# Fitting a minibinder to a phage gp8 family protein

The surface this binder covers combines a patch of helices rich in charged side chains, short strands with their neighboring loops, and the tail at the end of the chain. It belongs to a PhiE125 gp8 family phage protein from Acetobacter, and a 91-residue minibinder lies across it using two helices.

Target sequence: MRTISVSAPAQLVALALLADLKADLGIADSAQDGRLNSLILDASGLVLDYIGRPVLDASWRDVIDIRPGDARLSLMLGIWPVTKITAFGVHGAAPFTPDQISNLDIMHDSGIVYPPASGPALWPPGRYIVTYQAGYIAPVVEGGAVVEAGTIPRAMSSAVLIAAKAAWHAADRDPSLRSESEQGTGSSSWVAAASGAGGLPQEAADRISRYRSGGLR

Starting binder: MSLEEIIERFLVQMQRAMRHFTLNMRRLIEELADLLERLAKADGEKAESLVEAIELVVEEMESLYRAFKRRVSRIFDRFIRALRRYLEEHS

Here is the predicted structure of the unmutated complex.
Amino acid sequence: MRTISVSAPAQLVALALLADLKADLGIADSAQDGRLNSLILDASGLVLDYIGRPVLDASWRDVIDIRPGDARLSLMLGIWPVTKITAFGVHGAAPFTPDQISNLDIMHDSGIVYPPASGPALWPPGRYIVTYQAGYIAPVVEGGAVVEAGTIPRAMSSAVLIAAKAAWHAADRDPSLRSESEQGTGSSSWVAAASGAGGLPQEAADRISRYRSGGLR
Amino acid sequence: MSLEEIIERFLVQMQRAMRHFTLNMRRLIEELADLLERLAKADGEKAESLVEAIELVVEEMESLYRAFKRRVSRIFDRFIRALRRYLEEHS
């Protein structure tokens, strides 16, 4: 199976809200907002790296080959959750019409596509080409207020907040670590102790392990 | 489409929905059980963090149930539409 991105590469986005980080830290004013946003973005990057698969909303194309004798109960799309399938076809045949696509038996949360219930029990041999929208949608914040909530699981945003809080407290405890982190060196000794968790506190990694490849489907 | 085919499609789709829900709910229950075992051995900040993790697993269970309900509703809608089309073709 081969999965390729059809849309432009995703930019790093915040997976957690500034308001939530400020509430966790007991910070009411806006004096530190720039620094706190940087910590959220850094922690968001660590969470995405730990998960190790694309999870943000984008357009994808899968090429799935079924060999003679290897007929399958289902097609497993590479990226989930699936918002919609935009094209579906078998190489050498006419592509599915929009009506045929709307009638596919899709498990959106897992990216599993079953054969039509009135047809064969298994997907027949062939080269399947599926184009689709999939992934979680980050919240949209304007003027400090959430205008669109998005679909980021709360376990992911919780892991980001845990990691951002850890970075904040490390820099607060030793201001020289803050300067080194801003220069691209420094606080790595505390984060490196959790190297098996990809630079995340173990607590954060534990919350998001289910989203890694081979997790819940 | 024959009546038998309409019924078969409905039953297959329901069986697939039930299998997916059951498998994923079982995995979440196993995760919950592990967290509860760890909570029984923990105190202070560790216990509070484990309670938060348990709350997040419960939220995921609720999300799985809502996705299951939406899928079952779509299966029922497809089934009713197919039945109505069948009746129109045989009236």

Every structure and effect described here comes from comparing computed models, and nothing is measured. Each variant carries one or two swaps and is judged against the incumbent, the best design so far.

## The helical patch and the strands

What happens with asparagine in place of Glu59? This glutamate, on binder helix 2, lies against the target's Arg154 and forms a salt bridge with it.

Result: Predicted binding is sharply reduced, and no reliable complex emerges. Asparagine is shorter and neutral, so losing the charge pair is a likely cause.

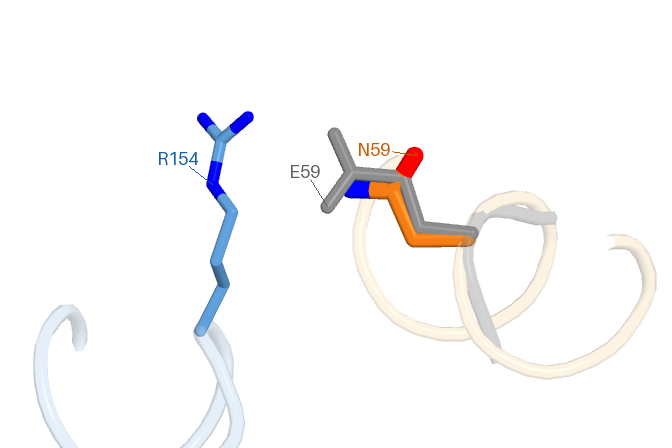
Asparagine in place of Glu59, overlaid on the incumbent's pose near Arg154, with the old side chain gray, the new one orange and target residues blue. Only one of the repeated predictions is pictured each time, with dashes for its possible hydrogen bonds; the text follows the consensus of the predictions, so the two can differ.

How does the binder fare with alanine in place of Arg16 and aspartate in place of Glu52? Arg16, on helix 1, pairs with the target's Asp105, rests on Tyr114 and hydrogen-bonds to the Pro115 backbone. Glu52, on helix 2, pairs with the target's Arg207.

Result: This is a far poorer predicted binder, with no dependable placement. Alanine cannot do arginine's jobs and aspartate has less reach than glutamate, but either swap could be responsible.

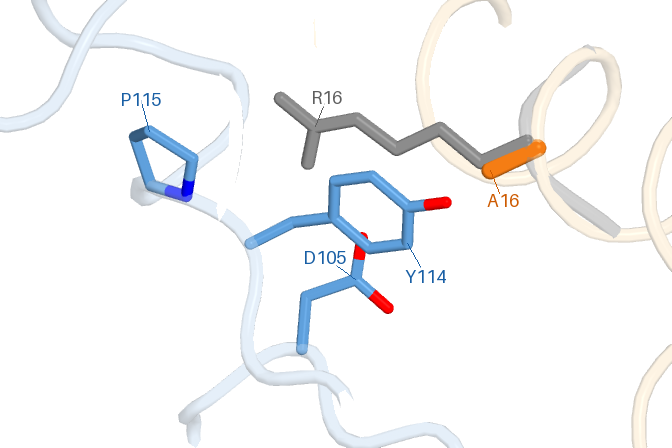
Alanine in place of Arg16, overlaid on the incumbent's pose beside the target's Asp105, Tyr114 and Pro115.

What about lysine in place of Leu56, with valine in place of Leu64? On helix 2, Leu56 nestles against the target's Arg154, Ala155 and Arg207, while Leu64 only grazes Asp109.

Result: The pair is predicted to be severely damaging, and the binder's position becomes uncertain. A positive charge between two arginines is the natural suspect, though the valine may contribute.

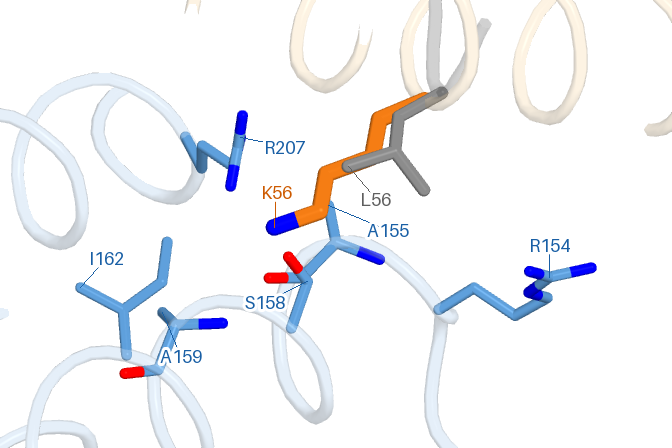
Lysine in place of Leu56, overlaid on the incumbent's pose among target residues including Arg154, Ala155 and Arg207.

## The tail and nearby Arg210

What does glutamine in place of Asn24 do? This helix 1 asparagine hydrogen-bonds to the backbone of Arg217, the last residue of the target's tail.

Result: Predicted binding improves, and this variant becomes the incumbent. Gln24 only brushes the target's Ser110 and Arg217, and the binder's Leu28 loses touch with the target's Leu216. These contacts do not explain the gain.

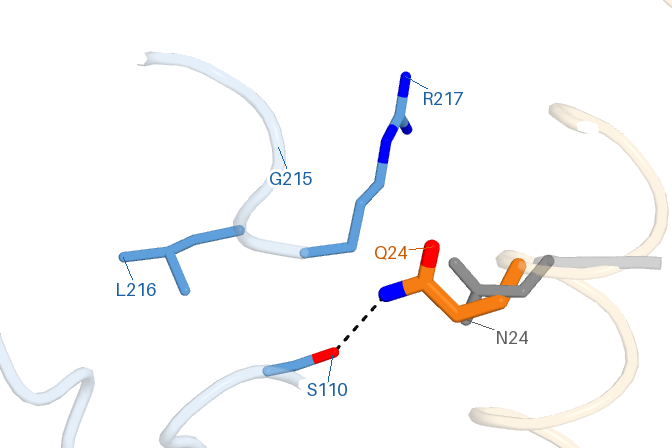
Glutamine in place of Asn24, with the target's Ser110, Leu216 and Arg217.

How do serine in place of Glu31 and lysine in place of Ala40 compare? Both positions are on helix 1, where Glu31 leans on the target's Arg210 in a salt bridge and Ala40 has no lasting target contact.

Result: The variant is a poorer predicted binder. It docks differently, with Ser31 against the target's Met107 and hydrogen-bonded to Tyr114, and Lys40 still free of steady contact. The lost salt bridge may have helped fix the original orientation.

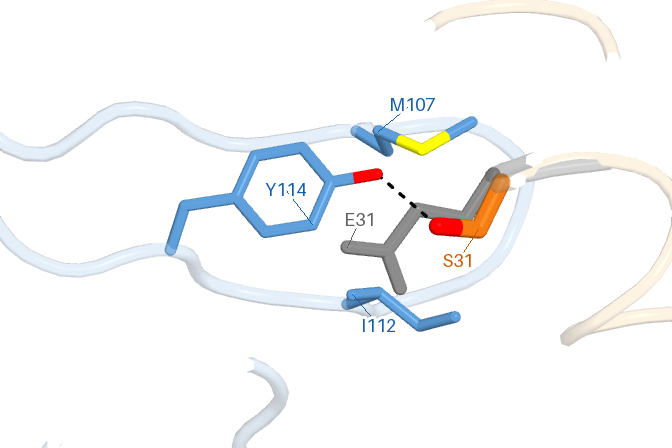
Serine in place of Glu31 near the target's Met107, Ile112 and Tyr114, with the old binder overlaid on the new pose.

## Across the two helices

What follows from phenylalanine in place of Arg16 and alanine in place of Leu56? Arg16 engages the target's Asp105, Tyr114 and Pro115, while Leu56 sits against Arg154, Ala155 and Arg207.

Result: Predicted binding falls steeply, leaving no trustworthy arrangement. Phenylalanine could stack on a tyrosine but cannot form a salt bridge, and alanine offers little packing surface. Their separate costs are unknown.

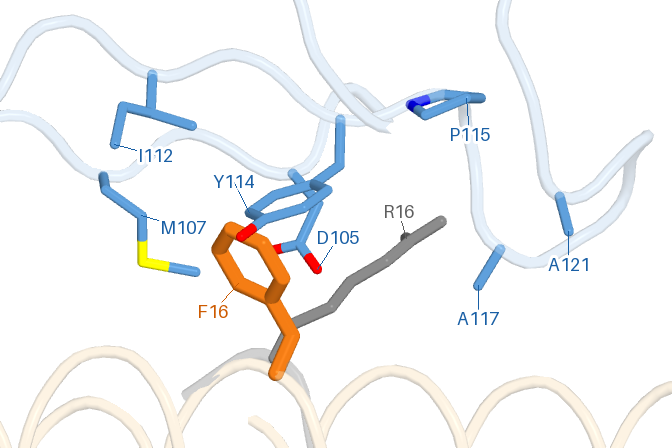
Phenylalanine in place of Arg16, overlaid on the incumbent's pose near target residues including Asp105, Tyr114 and Pro115.

What of aspartate in place of Glu59 and tyrosine in place of Glu60? Glu59 pairs with the target's Arg154, and its neighbor Glu60 lightly touches Arg210 and Tyr211.

Result: Together they are predicted to be heavily damaging, and no convincing complex forms. Aspartate keeps the charge but, like the earlier asparagine, is one carbon shorter, so reach may matter at 59. The bulky tyrosine could also be at fault.

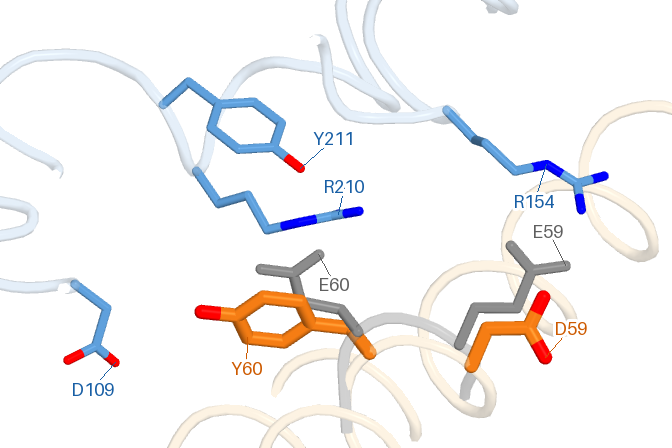
Aspartate in place of Glu59 and tyrosine in place of Glu60, overlaid on the incumbent's pose with the target's Asp109, Arg154, Arg210 and Tyr211.

What comes of isoleucine in place of Arg9 and lysine in place of Arg71? Arg9, early in helix 1, lies on the target's loop residues Ala117 and Ser118. In the incumbent, Arg71 on helix 2 rests on the target's Met107.

Result: This is a better predicted binder, and both swaps carry forward. Ile9 keeps the loop contacts, while Lys71 stays on Met107 and adds a salt bridge to Asp105 and a hydrogen bond to the Ile106 backbone. The binder's Val12 now meets Ala117, its Gln24 bonds to the Leu216 backbone, and its Glu52 no longer sits close to the like-charged Glu203. Lysine's polar contacts and isoleucine's fit against a small nonpolar side chain could both help.

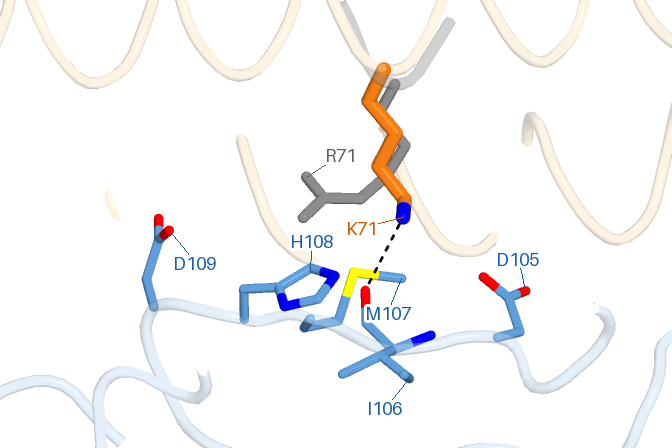
Lysine in place of Arg71, beside target residues including Asp105, Ile106 and Met107.

## Helix 1 from loop to tail

What is the effect of alanine in place of Arg27? This helix 1 arginine hydrogen-bonds to the backbone of Gly215 in the target's tail.

Result: The swap is predicted to be tolerated, with little change, and the incumbent stays. Ala27 makes no steady contact. The binder also loses hydrogen bonds from Gln24 to Leu216 and from Glu60 to Tyr211, and its Glu52 returns near the target's Glu203. The bonds to the tail seem to count for little, perhaps because chain ends are often mobile.

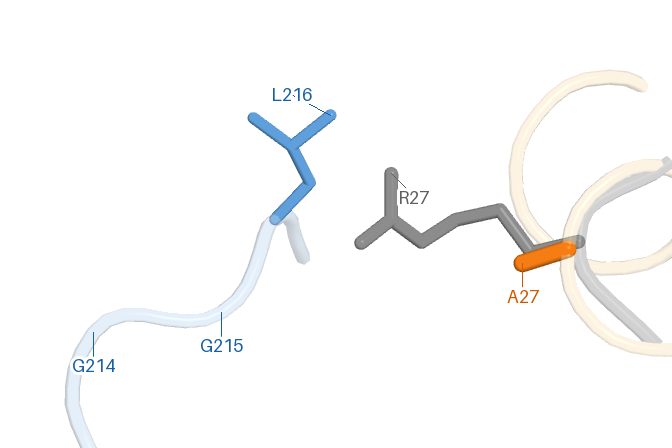
Alanine in place of Arg27, next to the target's Gly214, Gly215 and Leu216.

And glutamine in place of Glu31? The binder's glutamate forms a salt bridge with the target's Arg210, and glutamine is about the same size but uncharged.

Result: Predicted binding is reduced. The binder again docks differently, with Gln31 hydrogen-bonded to the target's Ser74 and lying against Met107, Ile112 and Tyr114. This lone swap echoes the serine variant and suggests that the charge at 31 helps set the orientation.

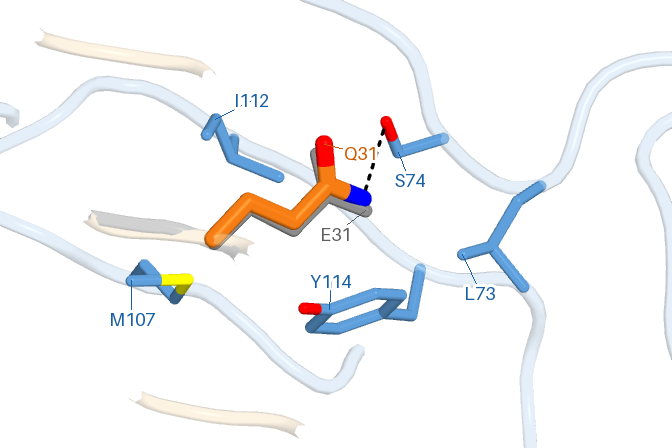
Glutamine in place of Glu31 near the target's Ser74, Met107, Ile112 and Tyr114, with the old binder overlaid on the new pose.

How about methionine in place of both His20 and Glu60? His20, on helix 1, touches the target's Met107 and Asp109 and hydrogen-bonds to Ser110. Glu60 now hydrogen-bonds to the target's Tyr211.

Result: A much poorer predicted binder emerges, without a settled position. Methionine is a poor substitute for either hydrogen-bonding group. The Ala27 variant lost the Tyr211 bond at no clear cost, which casts suspicion on position 20 without isolating it.

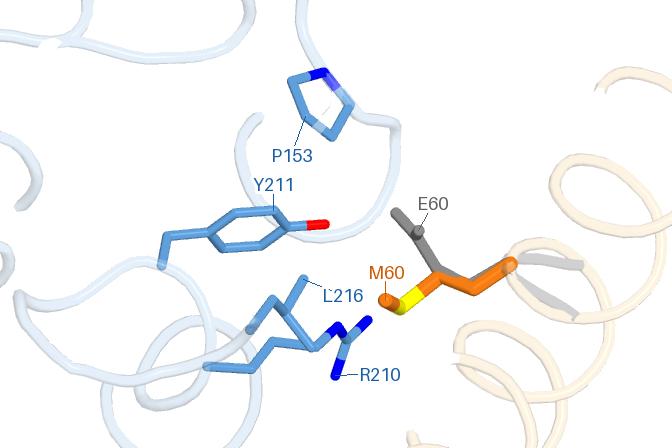
Methionine in place of Glu60, overlaid on the incumbent's pose near target residues including Arg210 and Tyr211.

What happens with arginine in place of Gln13 and lysine in place of Arg27? Gln13, on helix 1, rests on the target's Ala117, and Arg27 bonds to the Gly215 backbone.

Result: The combination is predicted to be advantageous and becomes the incumbent. Arg13 still rests on Ala117, Lys27 bonds to the Arg217 backbone instead, and the binder's Glu52 comes close to the target's Glu203. These small shifts give no clear reason for the gain, and neither swap can be credited alone.

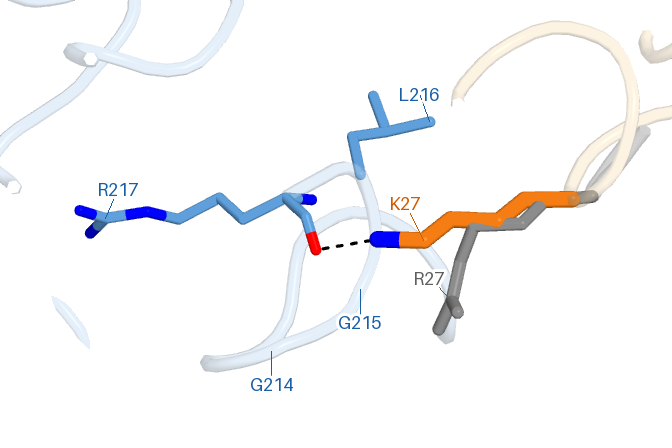
Lysine in place of Arg27, along the target's tail from Gly214 to Arg217.

## Along helix 2

What does leucine in place of both Ser49 and Lys71 do? Ser49 hydrogen-bonds to the target's Glu203 and Arg207. Lys71 pairs with Asp105, bonds to the Ile106 backbone and lies on Met107.

Result: Predicted binding is greatly reduced. The binder shifts, and although the leucines still touch Glu203 and Met107 and the backbone at 49 still bonds to Arg207, the polar side-chain contacts at both positions vanish. That loss probably outweighs the departure of the binder's Glu52 from the like-charged Glu203.

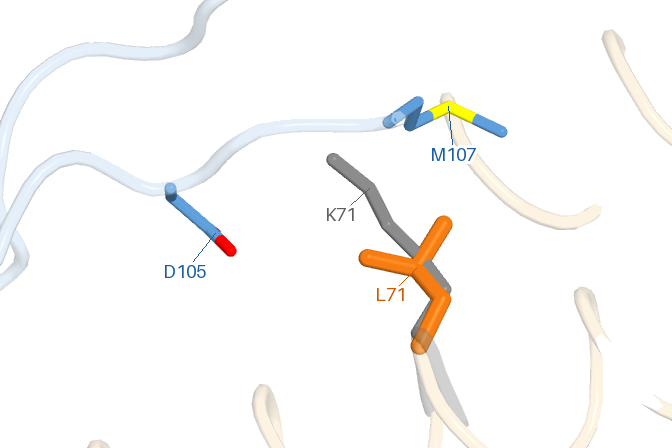
Leucine in place of Lys71 by the target's Asp105 and Met107, with the old binder overlaid on the new pose.

What about alanine in place of Leu56, with valine in place of Ala67? Leu56 lies against the target's Arg154, Ala155 and Arg207, whereas Ala67 has no regular target contact.

Result: These swaps are predicted to be very damaging, and the binder cannot be placed reliably. Every variant that replaces Leu56 fares this way, suggesting that its nonpolar bulk matters, although each carries a second swap.

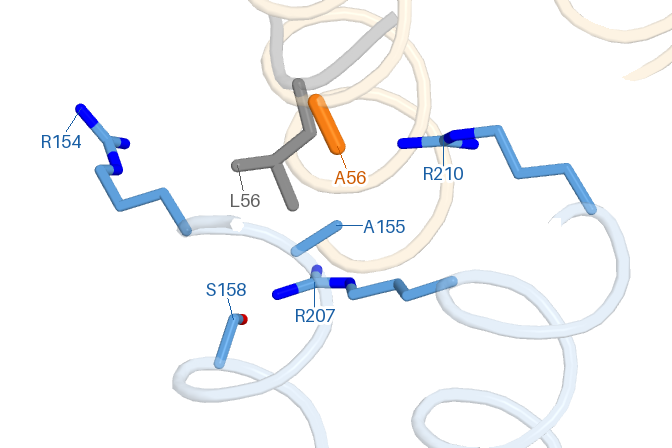
Alanine in place of Leu56, overlaid on the incumbent's pose among target residues including Arg154, Ala155 and Arg207.

How do serine in place of Ala53 and glutamate in place of Tyr65 fare? Ala53 just reaches the target's Arg207, and Tyr65 makes no steady contact with the target.

Result: Predicted binding is essentially unchanged, so the incumbent stands. Ser53 gains a hydrogen bond to Arg207, while Glu65 stays out of contact. The new bond may add little because the binder's Ser49 and Glu52 already engage that arginine.

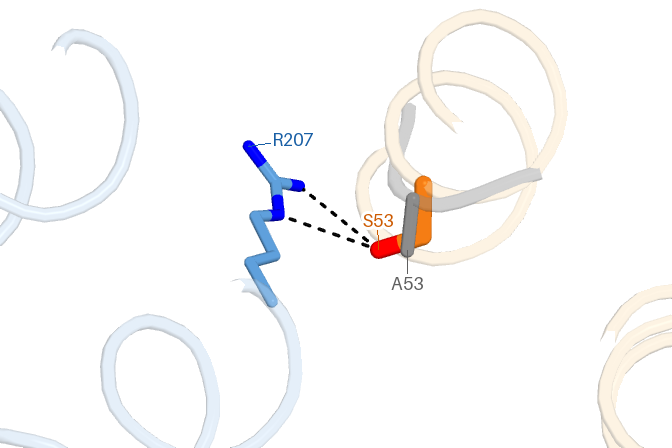
Serine in place of Ala53, beside the target's Arg207.

## What this target wants

The best design overall carries Ile9, Arg13, Gln24, Lys27 and Lys71. It is a far better predicted binder than the start, with a confidently modelled interface.

Final binder: MSLEEIIEIFLVRMQRAMRHFTLQMRKLIEELADLLERLAKADGEKAESLVEAIELVVEEMESLYRAFKRKVSRIFDRFIRALRRYLEEHS

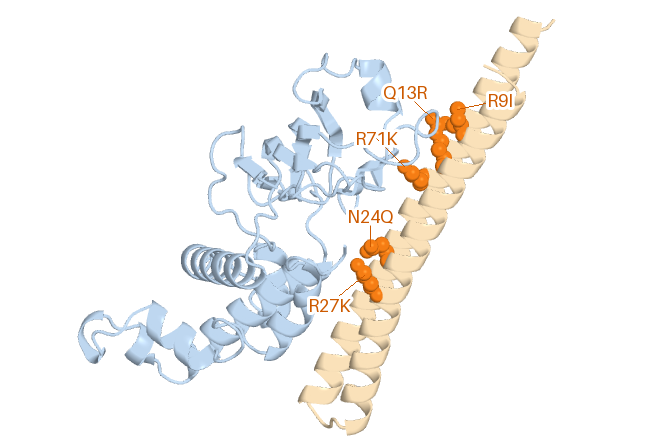
The final complex, with the target pale blue, the binder pale orange and side chains that differ from the start as orange spheres.

On the target's helices, the predictions favor binder glutamates at 31 and 59, facing Arg210 and Arg154, where single swaps give the clearest evidence. Paired swaps also point to leucine at 56, with Ser49 and Glu52 engaging Arg207.

On the strands and loops, they favor the binder's Arg16 and Lys71 for the target's Asp105, His20 for Ser110, and Ile9 and Arg13 over Ala117, all on evidence from paired swaps. Near the tail, glutamine is preferred to asparagine at 24, while 27 accepts even alanine.

The predictions argue against neutralizing Glu31 or Glu59 and, less directly, against shortening the acidic side chains, shrinking or charging Leu56, or trading the polar groups at 16, 20, 49, 60 and 71 for nonpolar ones.